# Nanobody mutations against an Ig-like domain from Cyprinodontoidei

The site posed a mixed chemical problem. A phenylalanine and a methionine offered nonpolar surface, but beside them lay a glutamate and a loop of polar and charged residues, groups that are costly to bury without hydrogen-bond partners. The target was an Ig-like domain-containing protein from Cyprinodontoidei, and the binder was a nanobody. All structures, and all verdicts on whether binding rose, fell or held, came from computation rather than measurement.

Target sequence: MIQTVSAHFVLYFLSVGQQEVEVTEGSDSVVLPCRTSADLPEGTSVEWTRSEPEFMMVHSSSNQRNQDGFYRDRTEMSKDFLRTGDVSLTLRNPRDGDSGRYVCTVHRDPDVLRHTVVLKYVQKGQIETPSTGTLNPVGL

Starting nanobody: QVQLQESGGGLVQAGGSLRLSCAASGNPDLLYYMGWYRQAPGKEREFVAAILWSGVAGYADSVKGRFTISRDNAKNTVYLQMNSLKPEDTAVYYCASGGPSYWGQGTQVTVSS

Predicted complex (target, then binder):
């Protein structure tokens, strides 16, 4: 049986120094965004870790064998990341246990750049309803 | 294959410090991601701290600010500096690697009140 469930990309927004991404139950994958300048130097490496709820090694561009077993065979980055600067992580078969704070660390000697992405897994039937008329009428 | 050997455990009074060491040997591809776990009597083994080859590290909430993980890549050794020790830190501490797939035999830490 090919599992072709609806992919729901519910909410992506910026907050103070971090991004938030939601993925709905049944999605085939979710992208954790991380971008830096194009034309990265050779020798640039990228580490994706999860810092909350607990520290885990999620994906390394240079040593994929030491990934935490929880993420085995579920993570991918673009092979073209050095040219494009797109170091985003694709996480396949997302599940409730994937919710957390993820950190993209780019080692671009002498610089180390960090970007945080918060992933929220949302079960079907629990998607927050957008506020109707999100605008308050002006003191009228 | 990987061999991990812990050392540095012992008996210490509350508020004291210990430094654990984990000497590692074997396939270097399996030593990139290393960490410390602990198991108190009657409890499940729990995460304490982990460190990547790059030096990126993370900690359990219960030890943040008191414990520091570090590594010397030239010696294939990972350290856990444990400060401000509490009786609830009493446990067997295990070094682990490979996701983790490989474990040391453990070293006892006992913190007396």
């Amino acid at each position: 049986m090919i599992q072709t469930v609806s992919a729901h990309f519910v909410l992506y927004f910026l907050s103070v120094g971090q991004q938030e991404v939601e993925v709905t139950e049944g999605s085939d994958s979710v992208v954790l965004p991380c971008r830096t300048s194009a034309d990265l130097p050779e020798g640039t490496s990228v580490e994706w870790t999860r810092s909350e709820p607990e520290f885990m090694m999620v994906h390394s561009s240079s040593n994929q064998r030491n990934q935490d077993g929880f993420y085995r065979d579920r993570t991918e980055m673009s092979k073209d990341f050095l040219r494009t600067g797109d170091v985003s992580l694709t996480l396949r078969n997302p599940r409730d246990g994937d919710s957390g704070r993820y950190v993209c660390t780019v080692h671009r000697d002498p610089d180390v750049l960090r970007h945080t992405v918060v992933l929220k897994y949302v079960q079907k039937g629990q998607i927050e309803t957008p506020s109707t008329g999100t605008l308050n009428p002006v003191g009228l | 294959q990987v061999q991990l050997q812990e050392s540095g455990g012992g008996l210490v009074q509350a508020g004291g410090s210990l430094r654990l060491s984990c000497a590692a040997s074997g396939n270097p591809d399996l030593l990139y991601y290393m960490g410390w776990y602990r198991q108190a009597p009657g409890k499940e083994r729990e995460f304490v701290a982990a460190i990547l080859w790059s030096g990126v590290a993370g900690y359990a909430d219960s030890v943040k600010g008191r414990f520091t993980i570090s590594r010397d890549n030239a010696k294939n050794t990972v350290y856990l500096q444990m400060n401000s020790l509490k009786p609830e830190d009493t446990a067997v501490y295990y070094c682990a690697s490979g996701g983790p797939s490989y474990w040391g035999q453990g070293t006892q830490v006992t913190v007396s009140s």

Numbering is sequential along each chain, not by an antibody scheme. In the starting model, the binder's CDR1 lay against the target loop containing Asn63, Arg65 and Asn66, while CDR2 and framework Phe47 met target Phe55. Each step mutated the reference, meaning the best design up to that point. All mutations were in the binder.

## Gly99His

Gly99His, in CDR3, was predicted to be beneficial and entered the reference. Glycine had made a backbone-to-backbone hydrogen bond with target Gly69, whereas histidine packed against target Asn66. Binder Tyr32 lost a backbone hydrogen bond to Asn66, and binder Tyr33 lost contact with target Asp68. A polar ring covering part of the loop apparently outweighed these losses.

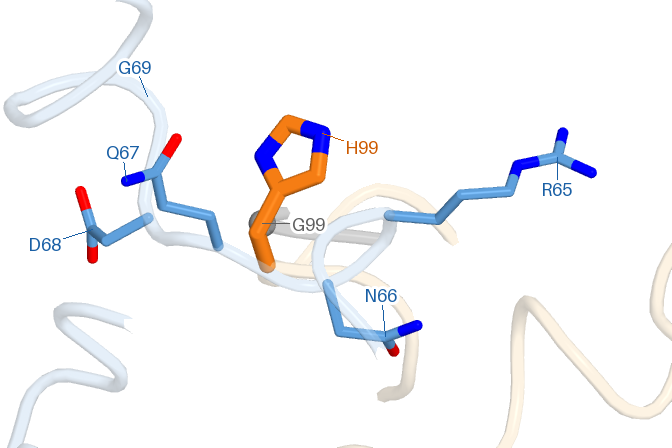
Gly99His beside target residues Arg65 to Gly69, with the old side chain gray, the new one orange and the target blue. Here and below, any dashes link polar atoms that lie close in one sampled model; a bond that most other predictions lack is treated as absent in the text.

## Tyr32Phe + Tyr33Val

Tyr32Phe + Tyr33Val was expected to reduce affinity sharply. No reliable pose emerged, and the pair was dropped. In CDR1, Tyr32 had hydrogen-bonded to target Glu47 and lain against Asn63 and Asn66, while Tyr33 had covered target Phe55, Met57 and Asn66. Phenylalanine lacks the hydroxyl and valine lacks the ring, so either loss could have been responsible.

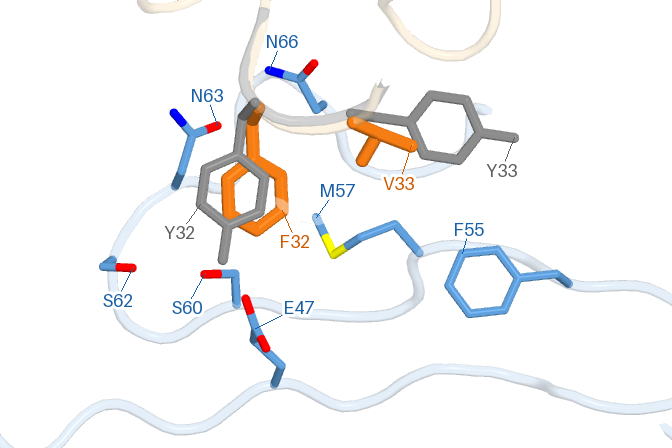
Tyr32Phe + Tyr33Val laid onto the reference pose, near target Glu47, Phe55, Met57 and Asn66.

## Tyr32Gln + Gly58Asn

Tyr32Gln + Gly58Asn gave a much poorer predicted binder and was not kept. Gln32 retained only the packing on target Asn66, losing Glu47 and Asn63. In CDR2, Gly58 had grazed target Phe55, but Asn58 rested on target Arg114 in a shifted pose. Binder Tyr33 left Asn66 for target Thr49 and Met56, and binder Tyr37 bonded to the backbone of target Ser51. These new contacts apparently did not make up for a looser hold on the loop.

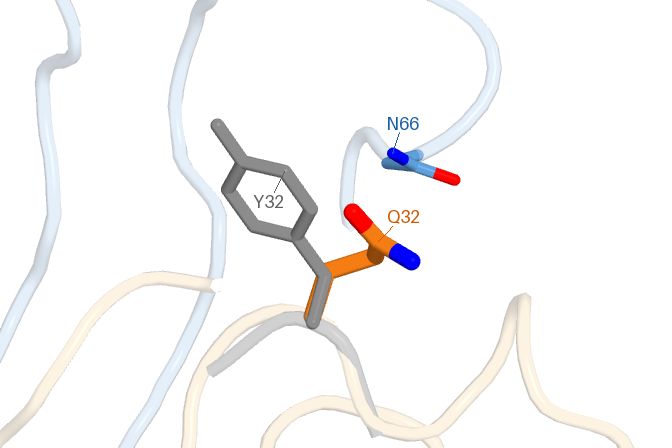
Tyr32Gln beside target Asn66, with the old binder laid onto the new pose.

## His99Gln

His99Gln was predicted to be neutral, so histidine stayed. Glutamine exchanged packing on target Asn66 for hydrogen bonds to the backbone of target Gln67 and Gly69. Binder Lys64 gained a salt bridge with target Glu52, while binder Tyr33 lost Asn66 and binder Leu52 lost target Glu47. The trade suggested that either polar side chain could serve along this loop.

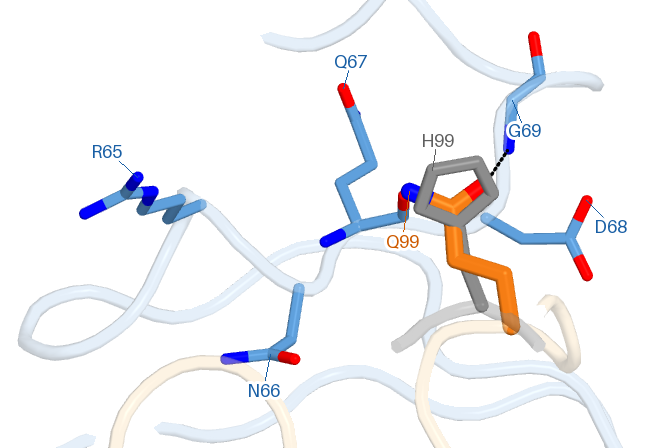
His99Gln beside target Asn66, Gln67 and Gly69.

## Gly58Asn

With Gly58Asn alone, the modelled interaction became far weaker, and glycine was retained. No dependable pose was found. Glycine had made only marginal contact with target Phe55, so lost contacts did not explain the result. A side chain may have crowded the interface or disturbed the backbone. This mutation could by itself have accounted for the earlier result with Tyr32Gln.

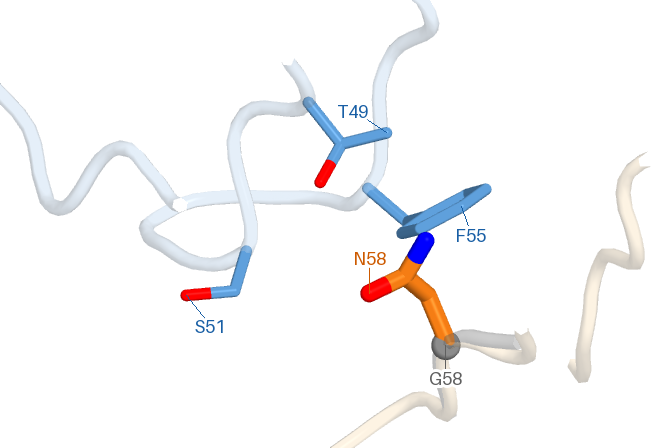
Gly58Asn laid onto the reference pose, near target Thr49, Ser51 and Phe55.

## Asp29Tyr

Predicted affinity decreased steeply with Asp29Tyr, which was discarded. The complex could not be modelled with confidence. This CDR1 aspartate had made a backbone hydrogen bond to target Asn66 in the reference, and a salt bridge with target Arg65 in the starting design. A small acid probably suited the arginine's surroundings better than a bulky neutral ring.

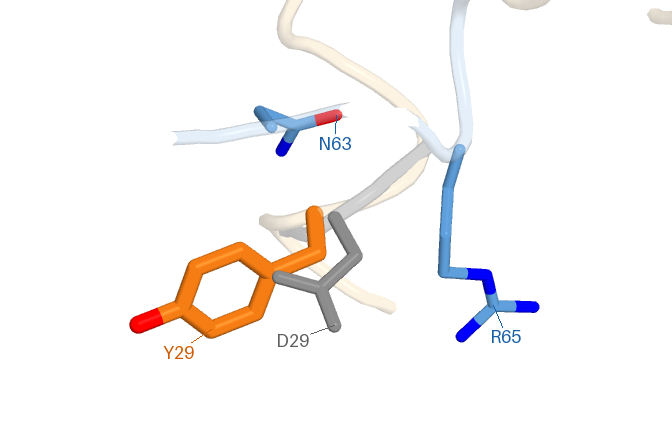
Asp29Tyr laid onto the reference pose, near target Asn63 and Arg65.

## Leu52Asn + Ala57Leu

Leu52Asn + Ala57Leu, both in CDR2, was predicted to be strongly deleterious. It gave no trustworthy pose and was set aside. Leu52 had packed against target Glu47, Phe55 and Met57, whereas binder Ala57 had only brushed Phe55. Placing an amide on that largely nonpolar patch was the likelier cause, although neither mutation was tested alone.

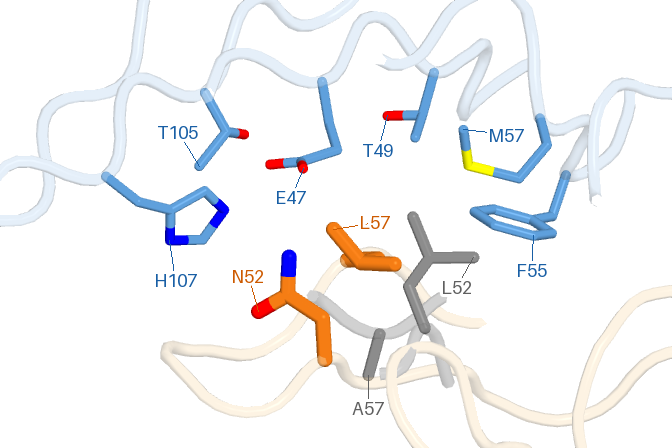
Leu52Asn + Ala57Leu near target Glu47, Phe55 and Met57.

## Gly98Ala + His99Gly

Gly98Ala + His99Gly weakened the modelled interaction, and the reference stood. Like the glycine before it, Ala98 hardly contacted target Asn66. Gly99 gave up histidine's packing on Asn66 and only skimmed target Gln67, Asp68 and Gly69. The added methyl group apparently could not replace the neighbouring ring.

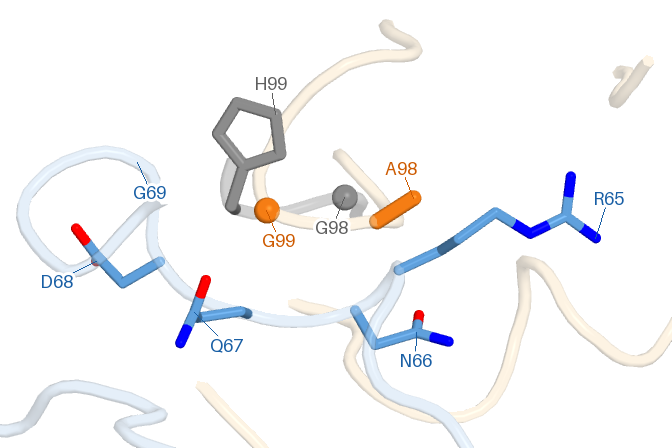
Gly98Ala + His99Gly beside target residues Arg65 to Gly69.

## Tyr32Asn + Gly98Ala

Tyr32Asn + Gly98Ala was a far poorer predicted binder and was rejected. Its placement on the target was uncertain. Asparagine was probably too short to span target Glu47, Asn63 and Asn66 as tyrosine had. Gly98 had made little contact with Asn66, but a cost from alanine could not be excluded.

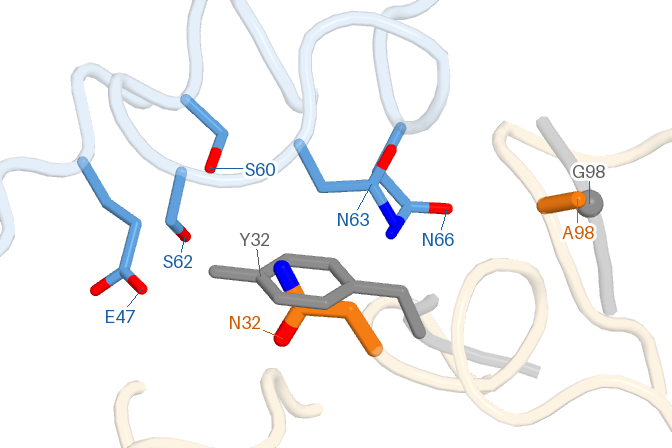
Tyr32Asn + Gly98Ala near target Glu47, Asn63 and Asn66.

## Leu30Trp + Gly58Met

Leu30Trp + Gly58Met was expected to reduce affinity greatly and was not carried forward. Again there was no credible pose. Leu30, in CDR1, had lightly touched target Arg65 and Asn66, and Gly58 had lightly touched target Phe55. Given the result for Gly58Asn, any side chain at 58 was suspect, which left the effect of tryptophan unknown.

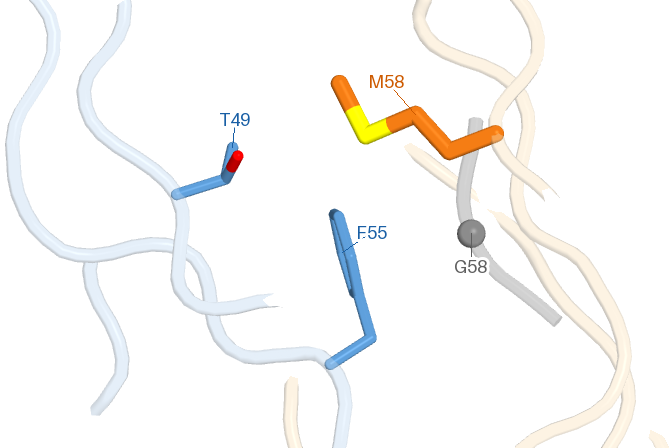
Gly58Met near target Thr49 and Phe55.

## Pro28Ala + Leu30Tyr

Predicted affinity increased with Pro28Ala + Leu30Tyr, and both mutations joined His99 in the reference. Where leucine had made glancing contact, Tyr30 both packed on target Arg65 and hydrogen-bonded to it. Tyrosine suits arginine because it offers a flat ring and a polar hydroxyl. Binder Tyr32 also gained packing on target Met57 and recovered its backbone hydrogen bond to Asn66. Neither residue at 28 contacted the target consistently, but removing proline may have relaxed CDR1, so the credit could not be divided.

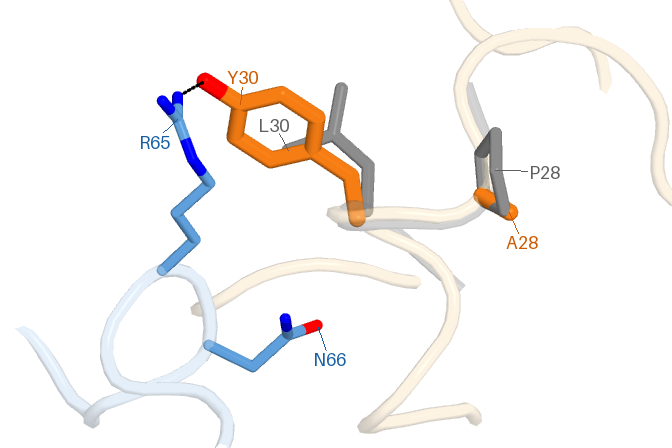
Pro28Ala + Leu30Tyr beside target Arg65 and Asn66.

## Tyr33His + Ala50Gly

The modelled interaction became much weaker with Tyr33His + Ala50Gly, and neither was adopted. His33 still lay against target Phe55 and Asn66 but lacked the backbone hydrogen bond to Asn66. In CDR2, Gly50 lost most of alanine's contact with Phe55. Binder Asp29, Tyr30 and Tyr32 each lost a contact, to target Asn63, Arg65 and Met57 respectively, although binder Lys64 gained a salt bridge with target Glu52. Thinner packing around Phe55 may have loosened CDR1 as a whole.

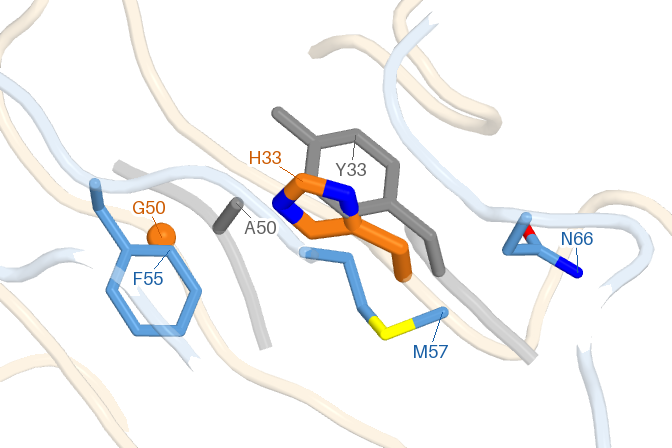
Tyr33His + Ala50Gly beside target Phe55, Met57 and Asn66.

## His99Gly

His99Gly, now on its own, was predicted to be highly deleterious, so histidine remained. In this reference it had packed on target Asn66 and Asp68, whereas glycine made only faint contact along Asn66 to Gly69. Binder Tyr33 gained packing on target Met57, apparently too little to compensate. This reversal of the first step supported the value of a side chain at 99.

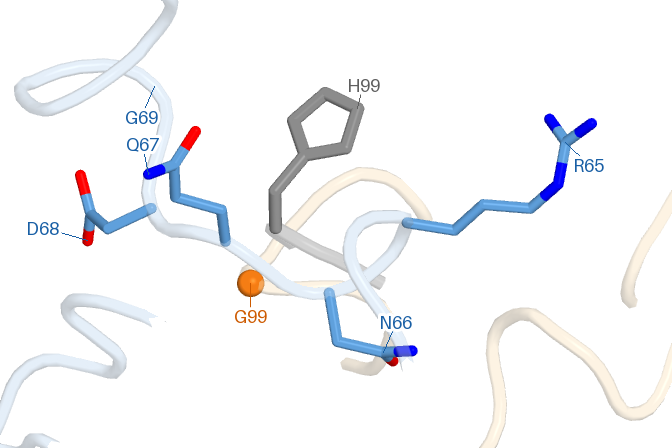
His99Gly beside target residues Arg65 to Gly69.

## Tyr32Thr

Tyr32Thr caused a large decrease in predicted affinity and was abandoned. Tyrosine had hydrogen-bonded to target Glu47 and Asn66 and packed on both, as well as on Met57 and Asn63. Threonine kept only the packing on Asn66. This single mutation suggested that a hydroxyl was insufficient without the ring's reach between strand and loop.

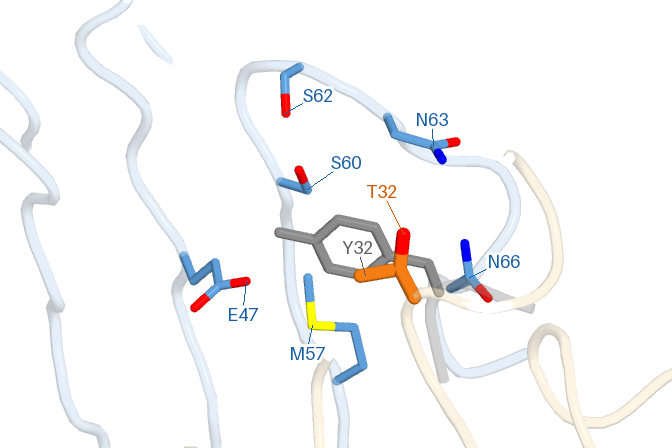
Tyr32Thr near target Glu47, Met57, Asn63 and Asn66.

## Ser54Asn + Ala57Arg

Ser54Asn + Ala57Arg was expected to reduce affinity severely. It yielded no convincing pose and left the reference unchanged. In CDR2, Ser54 had hydrogen-bonded to target Glu47 and rested against His107, while Ala57 had scarcely met target Phe55. The larger amide may not have fitted the serine's place, or the arginine's bulk and charge may have interfered.

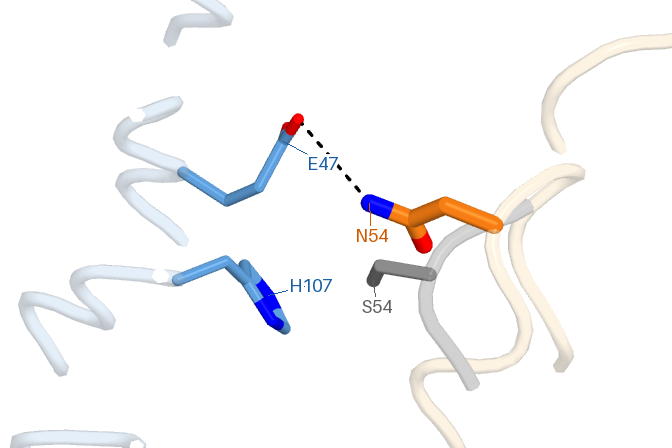
Ser54Asn beside target Glu47 and His107.

## Val56Thr + Ala57Ile

Val56Thr + Ala57Ile was expected to enhance affinity and became the reference. Valine, in CDR2, had packed on target Phe55 and Thr105. The similarly shaped threonine lost Thr105 but kept Phe55 and added a hydrogen bond to target Glu47. Ile57 stayed at the fringe of Phe55, and binder Gly98 gained a backbone hydrogen bond to target Asn66. A further hydroxyl for the glutamate was a plausible explanation, though a contribution from isoleucine remained possible.

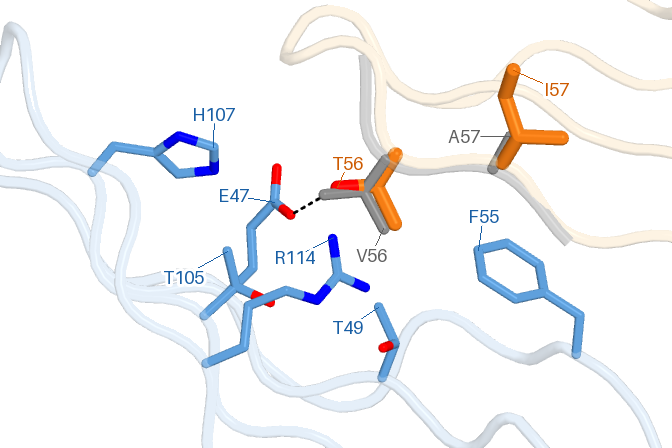
Val56Thr + Ala57Ile near target Glu47, Phe55 and Thr105.

## The resulting design and the target's preferences

The best design overall carried Pro28Ala + Leu30Tyr + Val56Thr + Ala57Ile + Gly99His. It was a far better predicted binder than the start, and its interface was modelled with confidence.

Final nanobody: QVQLQESGGGLVQAGGSLRLSCAASGNADYLYYMGWYRQAPGKEREFVAAILWSGTIGYADSVKGRFTISRDNAKNTVYLQMNSLKPEDTAVYYCASGHPSYWGQGTQVTVSS

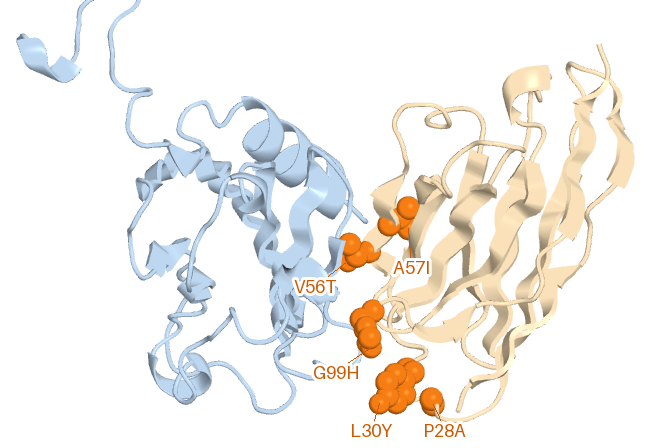
The final complex, with the target pale blue, the binder pale orange and the side chains that differ from the start as orange spheres.

The predictions favored hydroxyls around target Glu47, supplied by binder Tyr32, Ser54 and Thr56. They also favored nonpolar cover for target Phe55, from binder Tyr33, Phe47, Ala50, Leu52 and Thr56, with binder Leu52 and Tyr32 reaching target Met57.

Along the target's polar loop, the models preferred the acidic binder Asp29 and aromatic Tyr30 at Arg65, with backbone hydrogen bonds to Asn66 from binder residues 29, 32, 33 and 98. Binder position 99 needed a polar side chain of some length, with histidine and glutamine about equal.

Single mutations argued against tyrosine at binder position 29, threonine at 32, asparagine at 58 and glycine at 99. Paired mutations suggested, less firmly, avoiding other replacements of Tyr32 or Gly58, smaller residues at 33 and 50, and amides at 52 and 54. Overall, the predictions favored keeping the existing packing and adding polar groups where the target offered a partner.